A lone tryptophan sits in a helix near the acidic tail of the target, a DUF4890 domain-containing protein from an unclassified Sphingobacterium. It belongs to a largely helical site that mixes hydrophobic and charged side chains, and the binder addressing this site is a nanobody. All structures and outcomes here are computed, so experiments might tell a different story.

Target sequence: MKKLLSIAFAAALTVGVASAQETKPAERDYFIAKNVTESIVKSLTEKLALTKPQQDSIAKHVLISAKQETDILEAQGVAIKTKREQQEANLKARTAKVKTFLTKEQLDKWAKISKEEEEEEN

Starting nanobody: QVQLAESGGGLVQAGGSLRLSCAASGRTSGNYPDGWFRQAPGKERDFVAGISVLSDNTYYADSVKGRFTITRDNYKNTLYLQMDSLKPEDTAVYYCKGYRFRPSDVTSPPVWGQGTLVTVSS

Here is the predicted structure of the unmutated complex.
């Protein structure tokens, strides 16, 4: 079975709005967003030598964006293409905001790391 | 790049115990495996247990609470799942999940191990 990167699969399986919110634990969704956020902050800290204030600011914004991803995924009545465009916009905004917390030197390191990303494989 | 290797699966009688391990390897990975999932034949991959990336908070699916214990050895970069009081319903391929940071869009998509089969006979 092909695993889809499927925001649409989860949305298609959503039980009615009120019922879905009651049957889908908010703590699990928060846990997922929290761990994604923590993995990003940990990775950026190791790669860019983030200060504690930078870590805290980035964590706050990335968590908001990760929760927004859940909202996009679970929206009912939204076409798959639209959800992908909304998530693309969400990620662009996340990236732009994160960069506002960085020094010039850290931004230069980021540009180099991003070039190297294209060659990394599992 | 993070690579994950599960081990410890096998055949066990109901009531028995198994301990799964997930060893994470790769270049200076800042991301630990953080969770166990399982997939029974014909079913979707289900959450089993998780642990916070930056703390020791743990989370369990209701079906395994009190029987399974997730732990992490940060020195060995290894995630464990102690499974006690096993039931035939626990029969599944067990996967660990970690992360692979992507700087270009500030995401941390999941990385999965190959899976280890657990079969619980009655």
């Amino acid at each position: 079975m092909k695993k889809l990167l499927s925001i649409a699969f989860a949305a298609a399986l959503t039980v009615g709005v009120a019922s879905a919110q009651e049957t889908k634990p908010a703590e699990r969704d928060y846990f997922i967003a929290k761990n994604v956020t923590e993995s990003i902050v940990k990775s950026l800290t190791e790669k860019l030598a983030l200060t504690k204030p930078q870590q805290d600011s980035i964590a706050k914004h990335v968590l908001i964006s990760a929760k927004q991803e859940t909202d996009i995924l679970e929206a009912q009545g939204v076409a798959i293409k639209t959800k992908r465009e909304q998530q693309e916009a969400n990620l662009k905004a996340r990236t732009a905001k994160v960069k506002t917390f960085l020094t010039k030197e850290q931004l230069d390191k980021w540009a180099k790391i991003s070039k190297e990303e294209e060659e990394e494989e599992n | 790049q993070v690579q994950l290797a599960e081990s410890g699966g096998g055949l066990v009688q109901a009531g028995g115990s198994l301990r799964l391990s997930c060893a994470a390897s790769g270049r200076t990975s800042g991301n630990y495996p953080d969770g166990w999932f399982r997939q029974a034949p014909g079913k979707e991959r289900d959450f089993v247990a998780g642990i916070s990336v930056l703390s020791d908070n743990t989370y369990y699916a209701d079906s395994v609470k009190g029987r399974f214990t997730i732990t992490r050895d940060n020195y060995k970069n290894t995630l464990y799942l102690q499974m006690d009081s096993l039931k035939p319903e626990d029969t599944a391929v067990y996967y660990c999940k970690g992360y692979r940071f992507r700087p270009s869009d500030v995401t941390s998509p999941p990385v999965w191990g190959q899976g280890t089969l657990v079969t619980v006979s009655s």

Numbering is sequential along each chain and follows no antibody scheme. At the start, the binder's CDR3 lays Phe101 against target Ile40, Ser43, Leu44 and Lys47, and Val106 against target Arg94, Thr95 and the tryptophan, Trp110. Asp34 in CDR1 and the backbone of CDR2 hydrogen-bond to target Asn35. Each round makes substitutions in the current lead, the best nanobody so far.

Round 1 combines Tyr59Gln in CDR2 with Pro103Lys in CDR3, and the variant scores far below the starting design. Originally, Tyr59 rests on target Phe31, while Pro103 lies against target Ile113, Ser114 and Glu117 and makes a backbone hydrogen bond to Trp110. The variant cannot be placed reliably, so its contacts are unknown. Trading two rings for flexible polar chains may cost packing at either site.

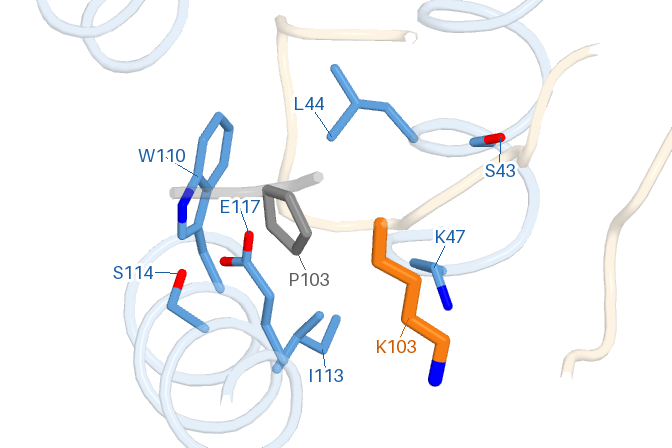
Pro103Lys overlaid on the earlier pose, with the old side chain gray, the new one orange, and target residues including Trp110, Ile113 and Glu117 blue. Here and below, any dashes link polar atoms that lie close in one sampled model; the text counts only contacts that most of the models share.

Round 2 makes Asn57Asp in CDR2, which is predicted to stabilize the complex. The asparagine has no consistent partner, and the aspartate only grazes target Phe31. Elsewhere, binder Phe47 gains contact with target Arg28, and binder Tyr59 with target Glu27 and Arg28, so the benefit may be indirect. This variant becomes the current lead.

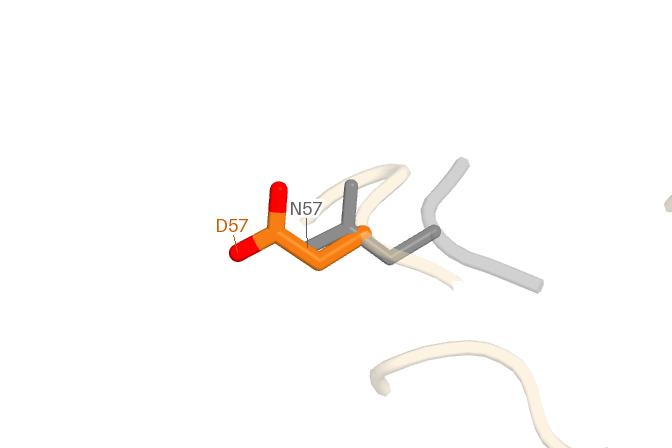
Asn57Asp, with no target residue near enough to be drawn.

In round 3, Tyr32Thr in CDR1 and Asp105Trp in CDR3 are together computed to be unfavorable. Tyr32 leans on target Lys42, which the shorter threonine hardly reaches. Trp105 keeps the aspartate's contact with target Leu91, adds one with Met1, and forms a backbone hydrogen bond to Thr95. Added contacts thus need not mean a better design, although the two effects cannot be separated.

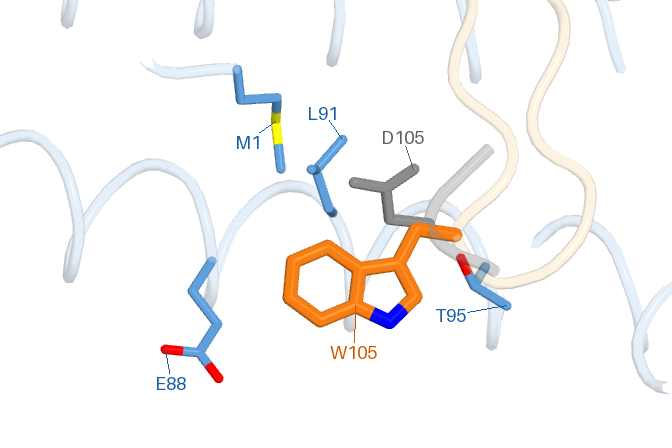
Asp105Trp beside target Met1, Glu88, Leu91 and Thr95.

Round 4 tries Gly30Phe in CDR1 and scores about level with the current lead, which is retained. Glycine brushes target Ser43 and Glu46, and the phenyl ring finds no lasting partner, so its bulk appears to add nothing.

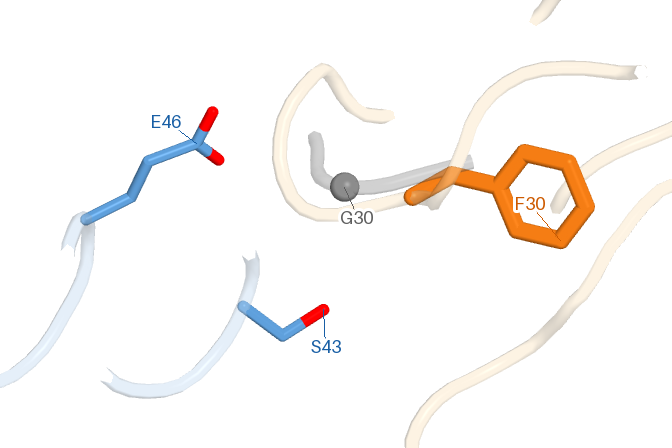
Gly30Phe near target Ser43 and Glu46.

Gly50Arg in CDR2, the substitution of round 5, is predicted to destabilize the complex greatly. Where glycine just reaches target Phe31, arginine presses against target Asn35 and hydrogen-bonds to it. The nanobody shifts, and its Asp34 and Ile51 lose their own bonds to Asn35. The long side chain probably displaces an arrangement worth more than the bond it brings.

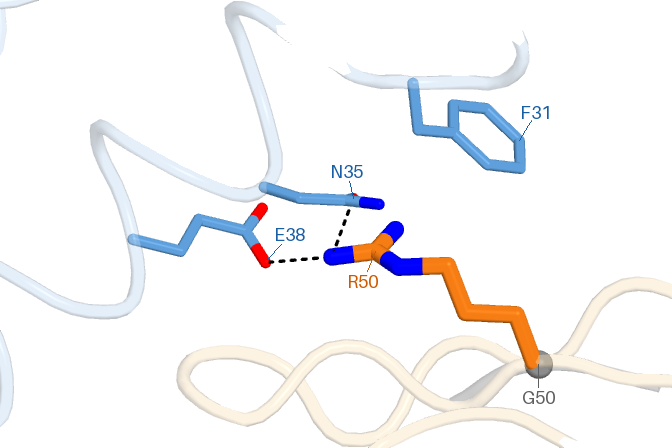
Gly50Arg with target Phe31, Asn35 and Glu38, the old binder overlaid on the new pose.

Round 6 pairs Leu54Pro with Tyr59Glu, both in CDR2, giving a design far less likely to bind, by the model. In the current lead, Leu54 touches target Glu38 and Lys42 and bonds to Glu38 through its backbone, while Tyr59 covers target Glu27, Arg28 and Phe31. No dependable pose emerges for the variant. Proline lacks a backbone NH and could break the bond to Glu38, but this round alone cannot assign the blame.

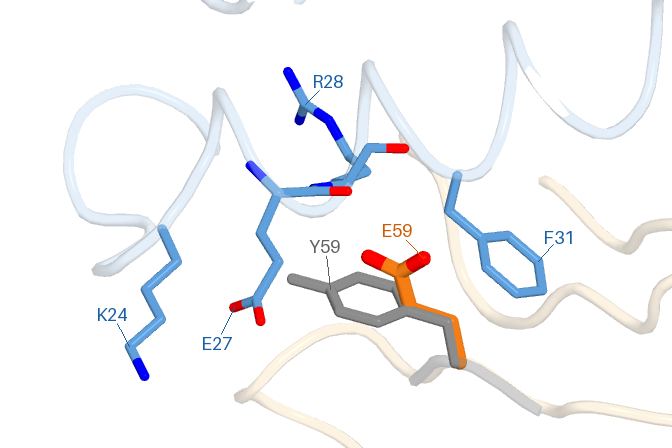
Tyr59Glu overlaid on the earlier pose, with target Lys24, Glu27, Arg28 and Phe31.

Round 7 introduces Asp105Thr in CDR3, leaving the prediction essentially unchanged. Contact with target Leu91 gives way to glancing approaches to Leu91, Arg94 and Thr95. The charge here seems dispensable, but the substitution is not kept.

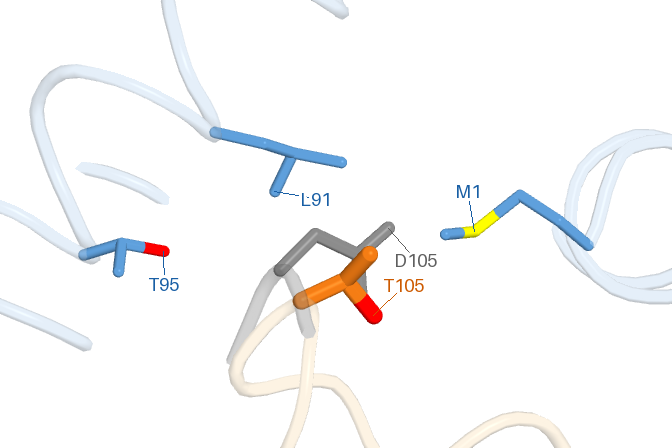
Asp105Thr with target Met1, Leu91 and Thr95.

In round 8, Asp34Thr in CDR1 with Arg102Ser in CDR3 is computed to be strongly unfavorable. Threonine still hydrogen-bonds to target Asn35, but no longer nestles against it, and binder Ile51 loses its bond to that residue. Serine gives up the arginine's slight contact with target Glu117. Either altered geometry around Asn35 or the loss of positive charge near the acidic tail could be responsible.

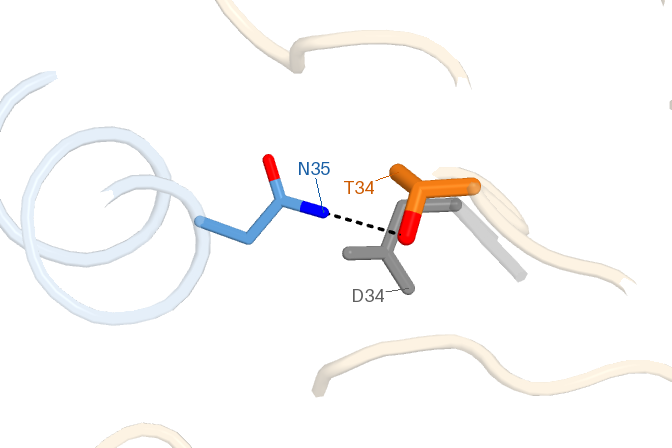
Asp34Thr next to target Asn35.

Round 9 brings Leu54Tyr in CDR2 and Ser108Met in CDR3, and scores below the current lead. Tyrosine still touches target Glu38 and Lys42, but the backbone bond to Glu38 disappears. Methionine lies against target Ser39 and Ile40 without the serine's hydrogen bond to Ser39. Both larger residues preserve packing while sacrificing a polar link, which may explain the decline.

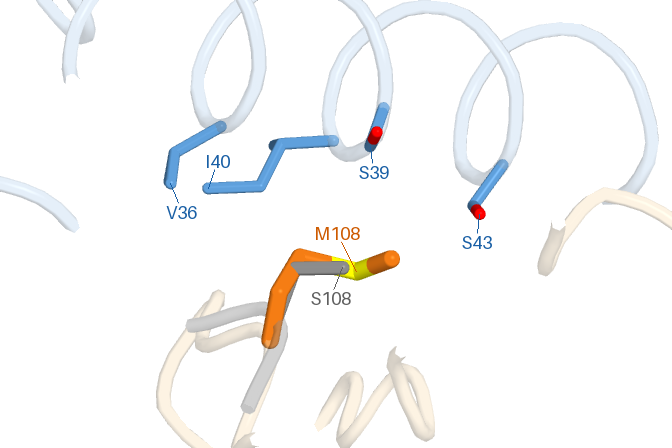
Ser108Met among target Val36, Ser39, Ile40 and Ser43.

Round 10 combines Gly30Asp in CDR1 with Pro103Leu in CDR3, and the pair is predicted to stabilize the complex. Asp30 forms a salt bridge with target Lys47, an interaction unavailable to glycine or phenylalanine. Leu103 stays against target Trp110 and Ile113, a hydrophobic surface suited to leucine, while its backbone bond switches from Trp110 to Glu117. Either could supply the gain, and both are carried forward.

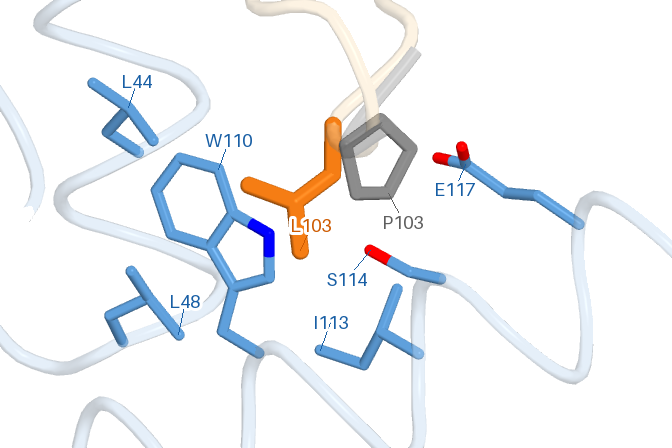
Pro103Leu with target residues including Leu44, Trp110, Ile113 and Glu117.

With Ser55Asp in CDR2 and Tyr99Leu in CDR3, the design of round 11 is more likely to bind, by the model. Serine only skims target Lys34, whereas aspartate forms a salt bridge with it, despite the like charge of target Glu38 nearby. Leucine keeps the tyrosine's contacts with target Val36 and Ser39 and adds Asn35. Charge pairing and a closer fit may both contribute, and the pair enters the current lead.

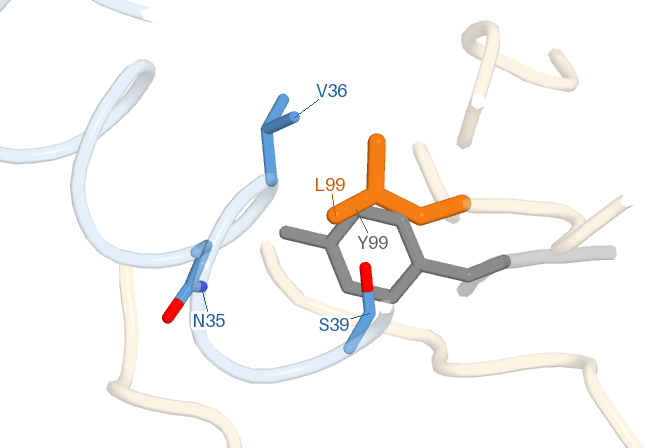
Tyr99Leu against target Asn35, Val36 and Ser39.

Round 12 makes Asp30Ala and Asp34Ala in CDR1, and scores far below the current lead. Position 30 loses its salt bridge to target Lys47 and a hydrogen bond to Ser43. Position 34 loses its bond to target Asn35 and now scarcely meets Phe31, and the nanobody moves. A methyl group can replace none of these polar interactions, which likely accounts for the drop.

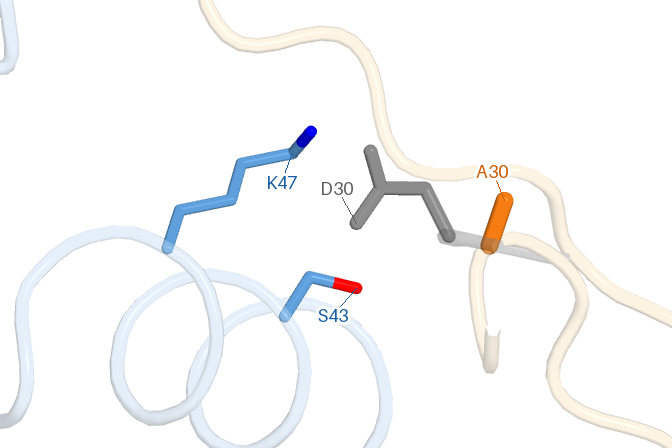
Asp30Ala with target Ser43 and Lys47.

In round 13, Asp34Asn and Tyr59Glu are predicted to destabilize the complex severely. Although similar to aspartate in size, Asn34 makes only faint contact with target Asn35, without a hydrogen bond. Glu59 remains on target Phe31 but loses the tyrosine's contact with Glu27 and its bond to Lys34. The binder again settles differently.

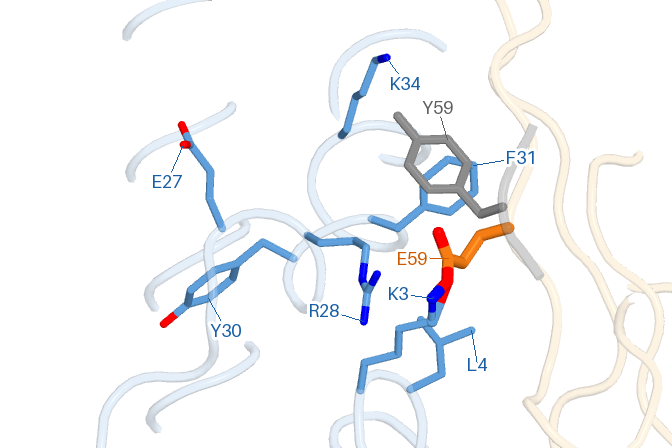
Tyr59Glu with target residues including Glu27, Arg28, Phe31 and Lys34.

Round 14 joins Tyr32Thr to Gly50Tyr, a combination computed to be highly unfavorable. Threonine abandons the contacts of Tyr32 with target Ser39, Lys42 and Ser43. Tyr50 pushes against target Phe31, Ile32 and Asn35, and the pose changes. The resemblance to Gly50Arg suggests crowding, though the loss of Tyr32 may also matter.

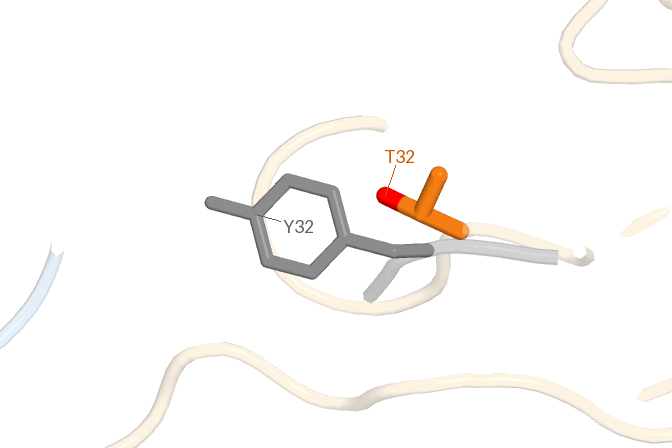
Tyr32Thr, with the old binder overlaid on the new pose and no target residue near enough to be drawn.

Round 15 tests Tyr59Glu alone, which scores about the same as the current lead and is not adopted. Glutamate keeps contact with target Phe31 while giving up Glu27 and Lys34, apparently at little cost. This points to Asp34Asn as the main problem in round 13. It also implicates Leu54Pro in round 6, less firmly because that round used an earlier lead.

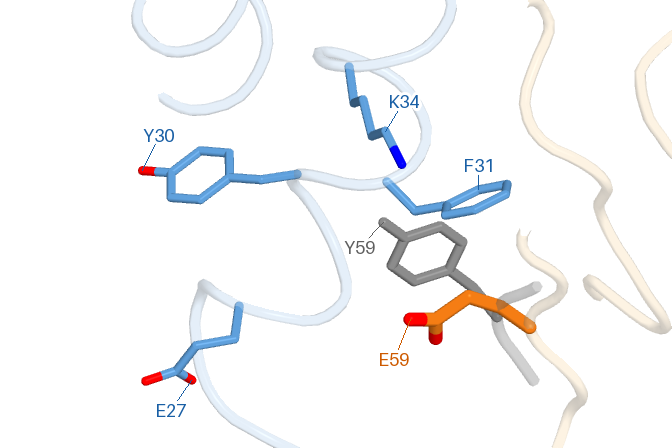
Tyr59Glu with target Glu27, Tyr30, Phe31 and Lys34.

The best design overall is that of round 11, which scores far above the start and carries Gly30Asp, Ser55Asp, Asn57Asp, Tyr99Leu and Pro103Leu.

Final nanobody: QVQLAESGGGLVQAGGSLRLSCAASGRTSDNYPDGWFRQAPGKERDFVAGISVLDDDTYYADSVKGRFTITRDNYKNTLYLQMDSLKPEDTAVYYCKGLRFRLSDVTSPPVWGQGTLVTVSS

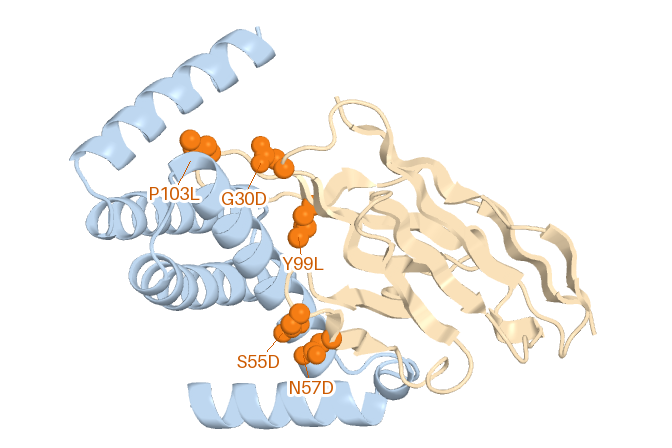
The final complex, with the target pale blue, the binder pale orange, and side chains that differ from the start as orange spheres.

Against this target, the predictions favor a precise polar center, with binder Asp34 and the backbones of Ile51 and Val53 bonded to target Asn35. They favor hydrophobic CDR3 side chains at positions 99, 101, 103 and 106, covering target Val36, Ile40, Leu44, Trp110 and Ile113. The preferred design also meets lysines with aspartates: binder Asp30 pairs with target Lys47, and binder Asp55 and Asp57 with target Lys34. Binder position 59 tolerates glutamate and 105 tolerates threonine, while Tyr32, Leu54 and Ser108 seem worth keeping, on the evidence of paired substitutions only. The changes most clearly to avoid are bulk at binder Gly50 and replacement of binder Asp34, even by asparagine.